The target is a DUF503 domain-containing protein from Bacillales: MIIGTMTCHCRVPASTSLKDKRRVIKSVITRIKNRYNVSIAEVDMQDHQQLATIGMGVVANTKKQVERELNFALKVLDGEHELEVLSVDHWVG

The starting binder is a nanobody of 124 residues: QVQLVESGGGLVQAGDSLRLACAASGITGKLSLMGWFRQAPGKEREYIARIRWSDGTAYYADSVKGRYTISRDNAKNTAYLQMNSLKPEDTANYYCAASLPDLESDFEELVNYWGQGTQVTVSS

The two are predicted to dock like this:
Amino acid sequence: MIIGTMTCHCRVPASTSLKDKRRVIKSVITRIKNRYNVSIAEVDMQDHQQLATIGMGVVANTKKQVERELNFALKVLDGEHELEVLSVDHWVG
Amino acid sequence: QVQLVESGGGLVQAGDSLRLACAASGITGKLSLMGWFRQAPGKEREYIARIRWSDGTAYYADSVKGRYTISRDNAKNTAYLQMNSLKPEDTANYYCAASLPDLESDFEELVNYWGQGTQVTVSS
């Protein structure tokens, strides 16, 4: 059993309120959950108007499968026009 | 987003050395790996080398091991490919590549950003 995570440090640059930020974050999390078998949530900066830390986790048989699934989800985050990915921390056990 | 711009290509003679540079701009803090591929006319794109941005650990394809060196300059967000003892067979378009996470498997399949390419031509 291989477990991997990504911690994605993000910003919603056009956000003018906490409600604006949370709308964008909930939308992208929901889209990823509906398409990929990943555990995903906002894990830090929940009260920040523009910043959000999104955590993702995958369990699979191989490191390659874990990294592939995480990278697919990451591409959705990186491609979201209302969201900027600033950095990614990755761990595989 | 991220842009990658290659430079340093050109026409050289067999046996010469050449140094390619790839400058990254934009939100570069999200990049973990940078590397190089090449594509000769009529052939598939070939992986050459990659470097881990955090600690400078370099990896090489067997086809170029011993002749090419990849390096980085973090302050300039630039990766370099030093190519020595060039042969006519090294003639190709050379592409810079980058990936967001530090993936241990299959860098060549998981590239997130590509440069436009720089031509290297080695005459006999």

Numbering runs sequentially along each chain and follows no antibody scheme. The site spans a helical face of the target, including K63, E67, N71, L74 and D78, and strand residues including M6, E84, V85, L86 and H90. The binder's CDR3 lies across the helix and adjoining strands, while CDR1 sits by target E84 to L86. All structures and binding changes described here are computational predictions, not observations. Each step edits the reference, the best design so far, and is compared with it.

Step 1 makes L103→F in CDR3. Predicted affinity is higher, and this becomes the reference. Leucine rests against target M6, E67, N71 and H90. Phenylalanine keeps M6, E67 and H90 and trades N71 for L70, so the larger ring probably fills this partly hydrophobic patch better. Binder E109 also gains a salt bridge to target R68.

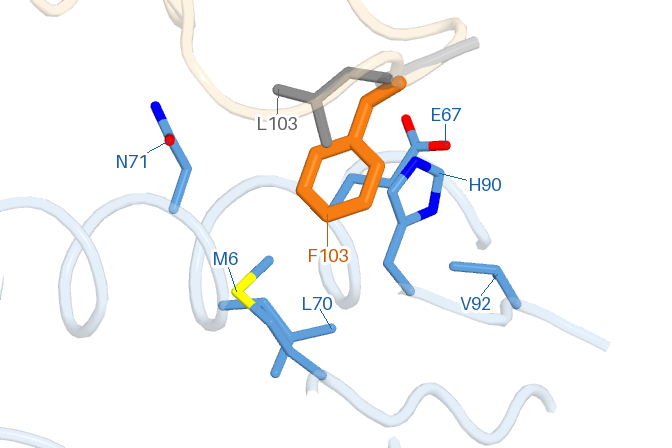
L103→F among target M6, E67, L70, N71, H90 and V92, with the old side chain gray, the new one orange and the target's residues blue. These views use one predicted model apiece and draw its polar contacts as dashes; the discussion ignores those that don't recur across predictions.

Step 2 tries N112→D in CDR3, which is predicted to impair binding severely and is dropped. The asparagine only grazes target N71 and K75. With aspartate the model finds no reliable placement for the binder, leaving no contacts to explain the loss.

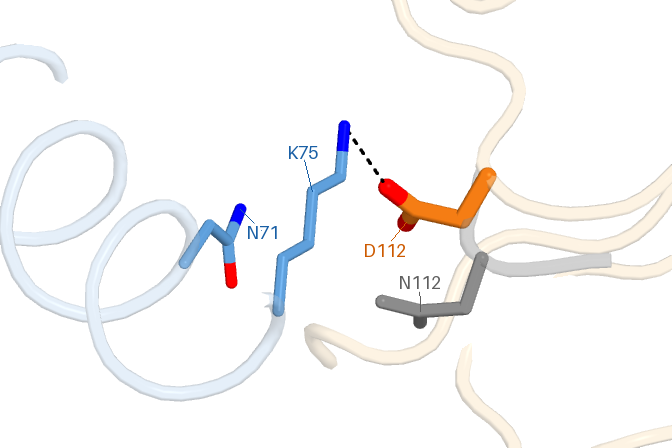
N112→D beside target N71 and K75.

Step 3 makes G29→S in CDR1. The variant outperforms the reference in silico and replaces it. Glycine hardly meets target L86, whereas serine hydrogen-bonds to its backbone. A small polar side chain plausibly helps fasten the loop to this strand.

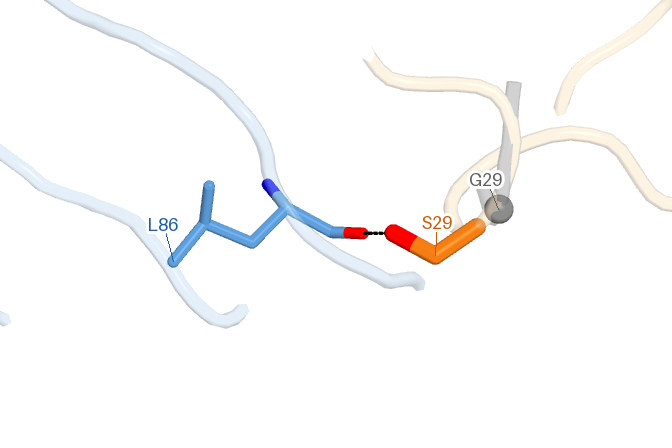
G29→S next to target L86.

Step 4 tests N112→D on the new reference. It is again computed to be strongly unfavorable and is discarded. A faint contact with target N71 and K75 once more gives way to a complex that cannot be modelled with confidence.

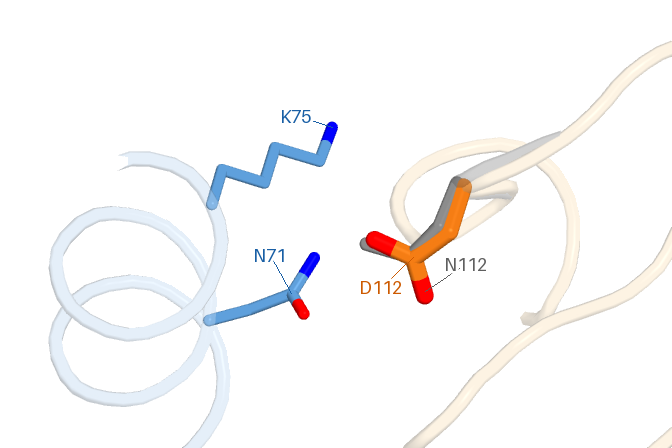
N112→D near target N71 and K75, with the variant laid onto the earlier design's pose.

Step 5 combines L100→I, P101→I and N112→D in CDR3. The set is predicted to improve binding, and all three carry forward. I100 keeps leucine's contacts with target L74 and D78 and adds V88. I101 lies against target M6 and H90, where proline lay against L74. D112 forms a salt bridge with target K75, though it also sits near the like charge of D78. The backbones of binder L110 and V111 gain hydrogen bonds to K75, while binder S105 and the D102 backbone lose theirs to target E67 and H90, respectively. No single edit can take the credit. Since D112 fares so poorly alone, the isoleucines may seat the loop in a way that accommodates it.

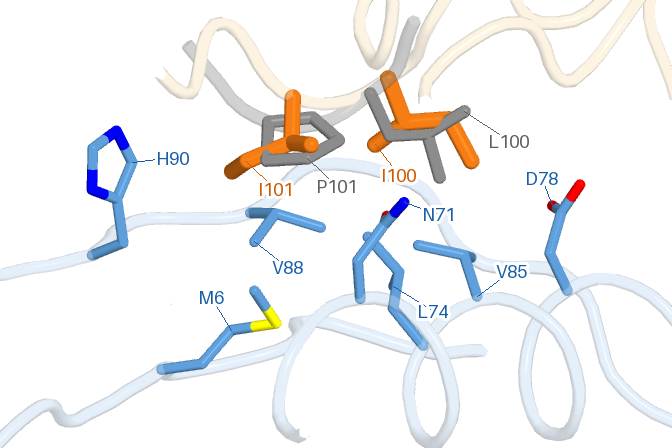
L100→I and P101→I with target M6, N71, L74, D78, V85, V88 and H90.

Step 6 introduces L110→K in CDR3. Predicted affinity is lower, so leucine stays. The backbone hydrogen bond to target K75 disappears, and lysine merely brushes N71. Because that bond comes from the main chain, the side chain probably matters through how it positions the loop.

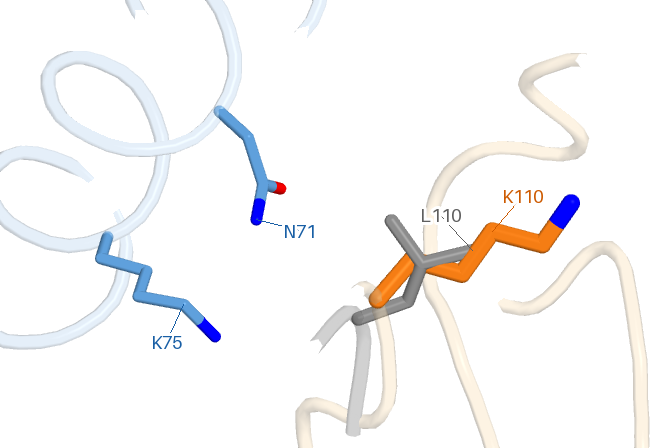
L110→K near target N71 and K75.

Step 7 makes the reversal F103→L, which underperforms in silico and is not kept. In this reference the ring touches target M6, E67, L70, N71 and H90, but leucine reaches only E67 and N71. Neighboring binder residues gain contacts, apparently too little to make up for the poorer fit.

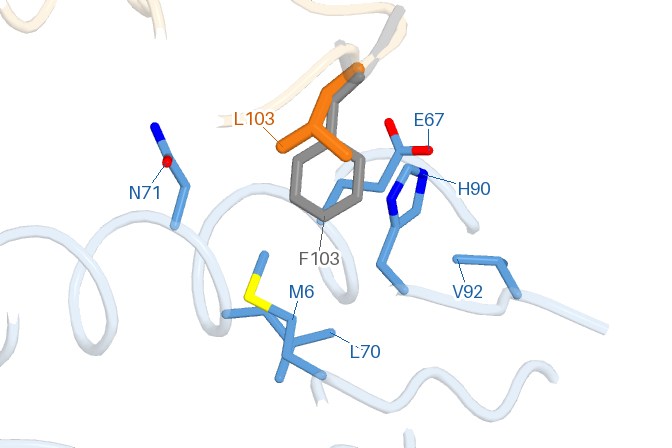
F103→L among target M6, E67, L70, N71, H90 and V92.

Step 8 tries I101→L. Predicted affinity is essentially unchanged, and the reference keeps isoleucine. Leucine retains target M6 and H90 and adds N71 and L74, while binder F103 gives up M6 and N71 and picks up V92. The two neighbors seem to share this surface, so packing is redistributed with no evident net gain.

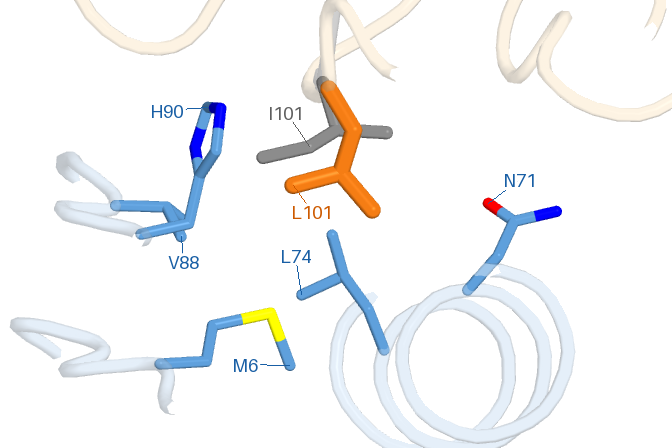
I101→L with target M6, N71, L74, V88 and H90.

Step 9 makes L110→V. This is computed to be unfavorable and is set aside. Valine makes only glancing contact with target N71 and K75, and the backbone bond to K75 is lost, although binder S105 regains hydrogen bonds to target E67. Hydrophobic character alone does not appear sufficient at this position.

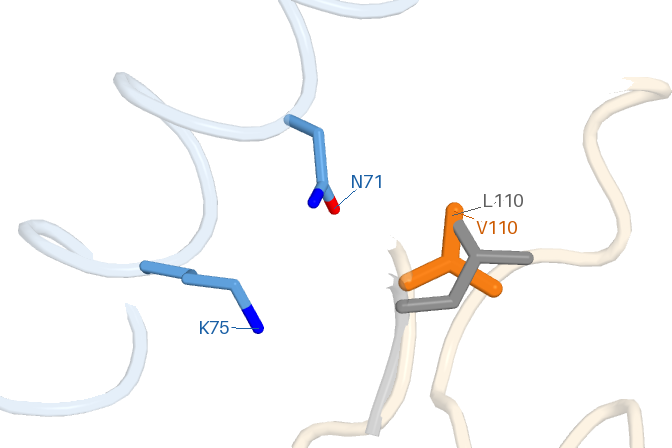
L110→V near target N71 and K75.

Step 10 tests F103→H. Predicted affinity is far lower, and phenylalanine remains. The variant has no trustworthy pose, so its contacts are unknown. One possibility is that a smaller, more polar ring is poorly suited to the patch around target M6 and L70 that phenylalanine covers.

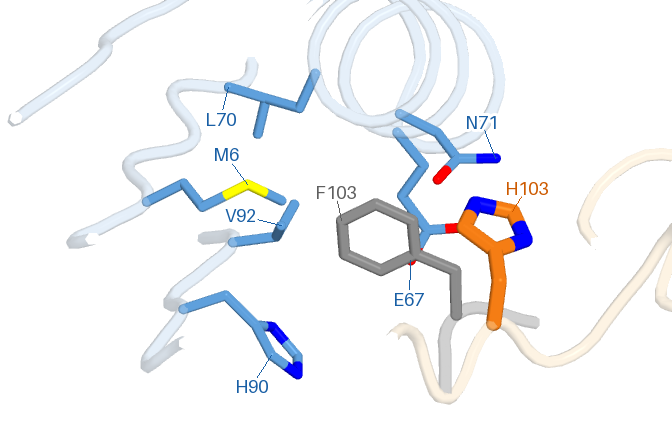
F103→H among target M6, E67, L70, N71, H90 and V92, with the variant laid onto the earlier design's pose.

Step 11 introduces D102→S in CDR3, which is predicted to impair binding and is dropped. Aspartate hydrogen-bonds to target H90, whereas the shorter, neutral serine scarcely reaches it. Binder L110 also loses its bond to target K75, suggesting that the effect spreads along the loop.

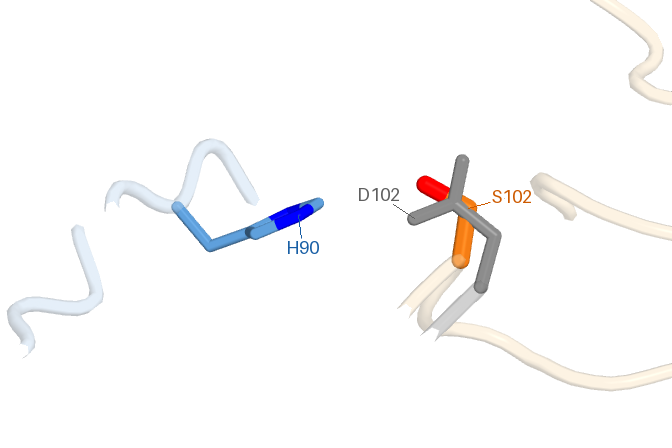
D102→S beside target H90.

Step 12 combines I27→L in CDR1 with L110→T and Y113→W in CDR3. The variant underperforms by a wide margin in silico, and none of the edits is kept. L27 holds target E84 but releases L86, and binder K30 loses its backbone pairing with L86. T110 lacks the bond to target K75. W113, without tyrosine's hydroxyl, no longer hydrogen-bonds to target D78. Any of these losses could contribute.

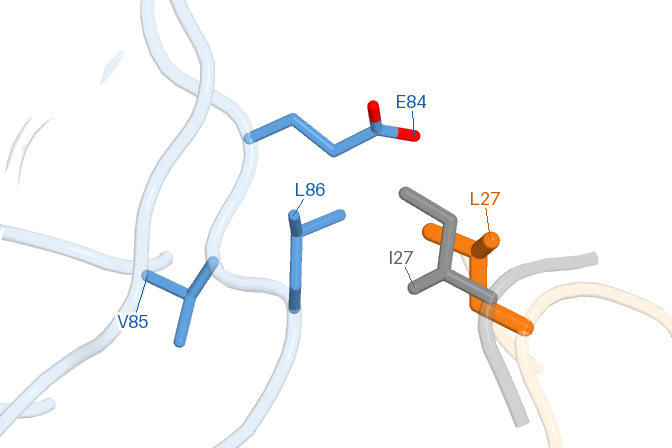
I27→L with target E84, V85 and L86.

Step 13 combines S29→V, I100→V and Y113→R. The set is computed to be strongly unfavorable, and the reference stands. V29 has no hydroxyl for the backbone of target L86, and the smaller V100 keeps target L74 and V88 but loses D78. R113 turns tyrosine's hydrogen bond with D78 into a salt bridge, while binder K30 loses its own bridge to that residue. Binder I27 also leaves target E84 and L86. The edits' individual effects cannot be separated.

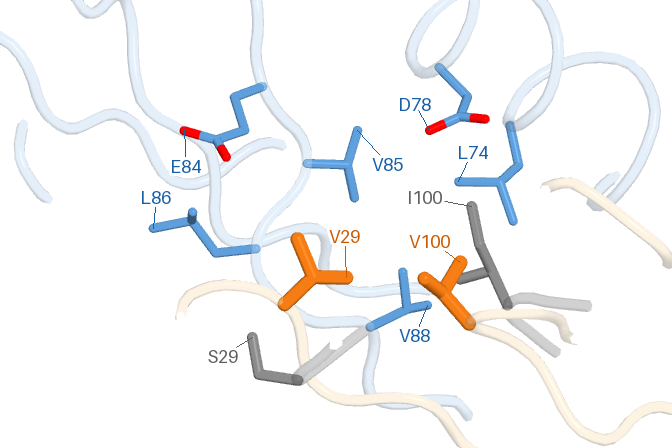
I100→V and S29→V with target L74, D78, E84, V85, L86 and V88.

Step 14 makes I100→R. It is predicted to impair binding greatly and is discarded. Arginine still touches target L74 and forms a salt bridge with D78, but it loses V88 and brings positive charge close to K75. In CDR1, binder I27 and S29 lose their hold on the target strand. A long, charged side chain seems to cost more here than its salt bridge returns.

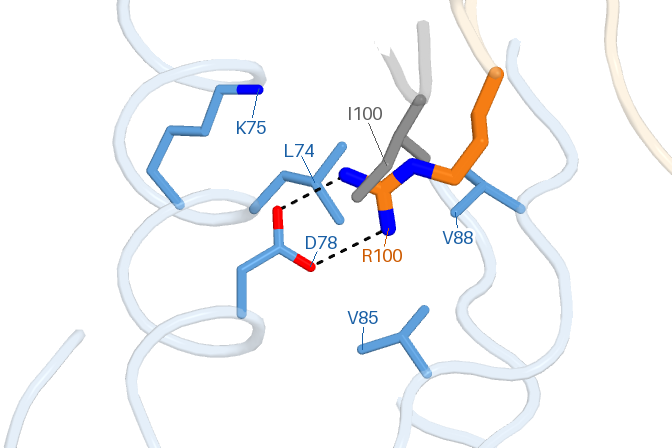
I100→R among target L74, K75, D78, V85 and V88.

Step 15 tries F103→Y. Predicted affinity is lower, so the edit is not adopted. Tyrosine keeps most of the ring's contacts and adds a hydrogen bond to target N71, but it loses L70, and binder L110 loses its bond to target K75. The hydroxyl may draw the ring away from its hydrophobic seat.

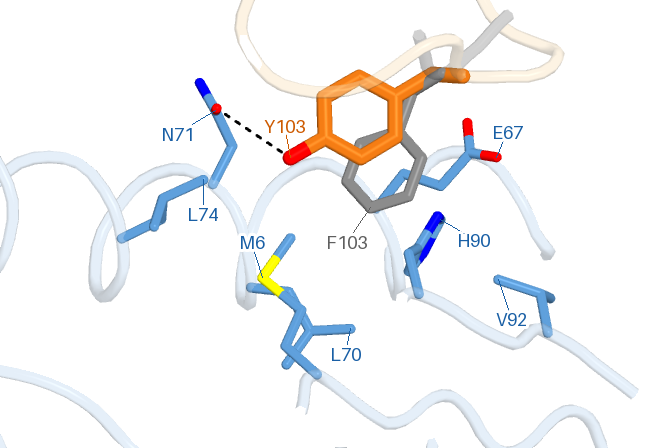
F103→Y among target M6, E67, L70, N71, L74, H90 and V92.

Step 16 introduces L110→W, which underperforms in silico and is left out. Tryptophan spreads over target E67, R68 and N71, but the backbone bond to K75 is gone, and binder F103 slips off target L70. As with the other replacements at 110, the loop's position is probably disturbed, and the added contact does not compensate.

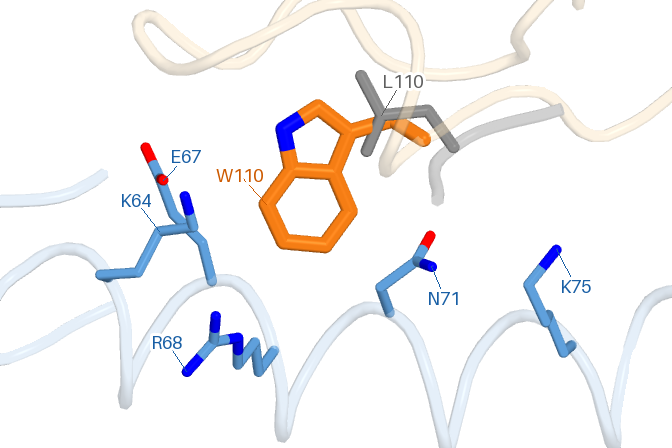
L110→W near target K64, E67, R68, N71 and K75.

Step 17 makes I27→P. This is computed to be unfavorable, and isoleucine stays. Isoleucine lies against target E84 and L86, while proline makes no lasting contact. Binder S29 and K30 both lose their hydrogen bonds to the L86 backbone, suggesting that the rigid proline reshapes CDR1.

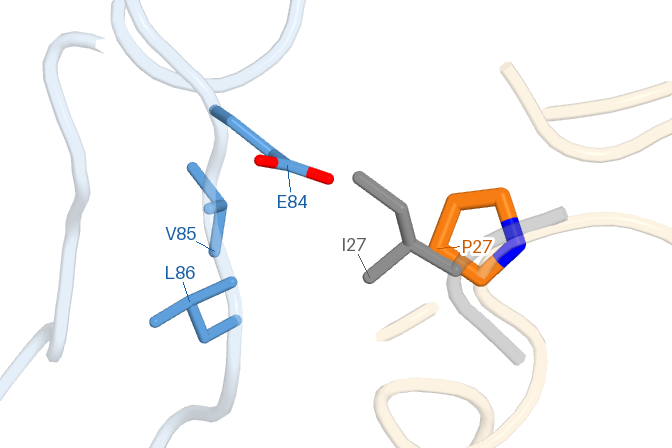
I27→P beside target E84, V85 and L86.

The best design overall is the reference from step 5, carrying G29→S, L100→I, P101→I, L103→F and N112→D. Its interface is modelled with confidence, and its predicted affinity is far higher than that of the starting binder.

Its sequence is: QVQLVESGGGLVQAGDSLRLACAASGITSKLSLMGWFRQAPGKEREYIARIRWSDGTAYYADSVKGRYTISRDNAKNTAYLQMNSLKPEDTANYYCAASIIDFESDFEELVDYWGQGTQVTVSS

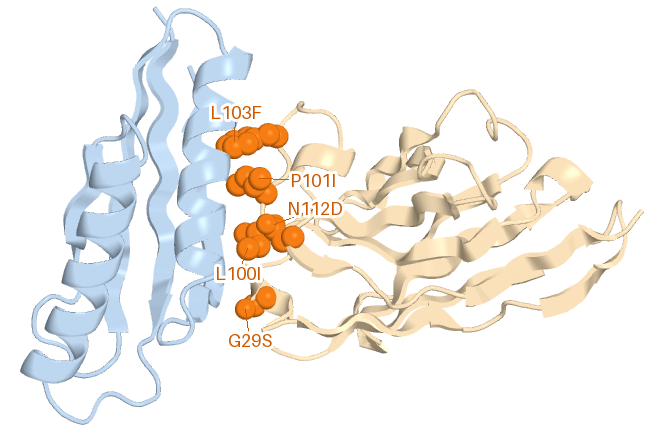
The whole final complex, with the target pale blue, the binder pale orange and the side chains that differ from the start as orange spheres.

For this target, the predictions favor a nonpolar CDR3 core between helix and strands. Binder position 103 does best with phenylalanine, against target M6 and L70. Isoleucine at 100 suits target L74 and V88, and either isoleucine or leucine at 101 covers M6 and H90.

Around that core, they favor binder D102 for target H90 and L110 for the backbone bond to target K75. Binder D112 pairs with K75, but is supported only alongside I100 and I101. In CDR1, binder I27 and the small polar S29 hold the strand at target L86. Binder K30 and Y113 engage target D78, and binder E104 pairs with target K63, although none of these is tested alone.

The predictions argue against leucine or a polar ring at binder position 103, arginine at 100, serine at 102, proline at 27, and lysine, valine or tryptophan at 110. They also disfavor adding a salt bridge or hydrogen bond when it displaces hydrophobic packing or the backbone bonds that anchor the loops.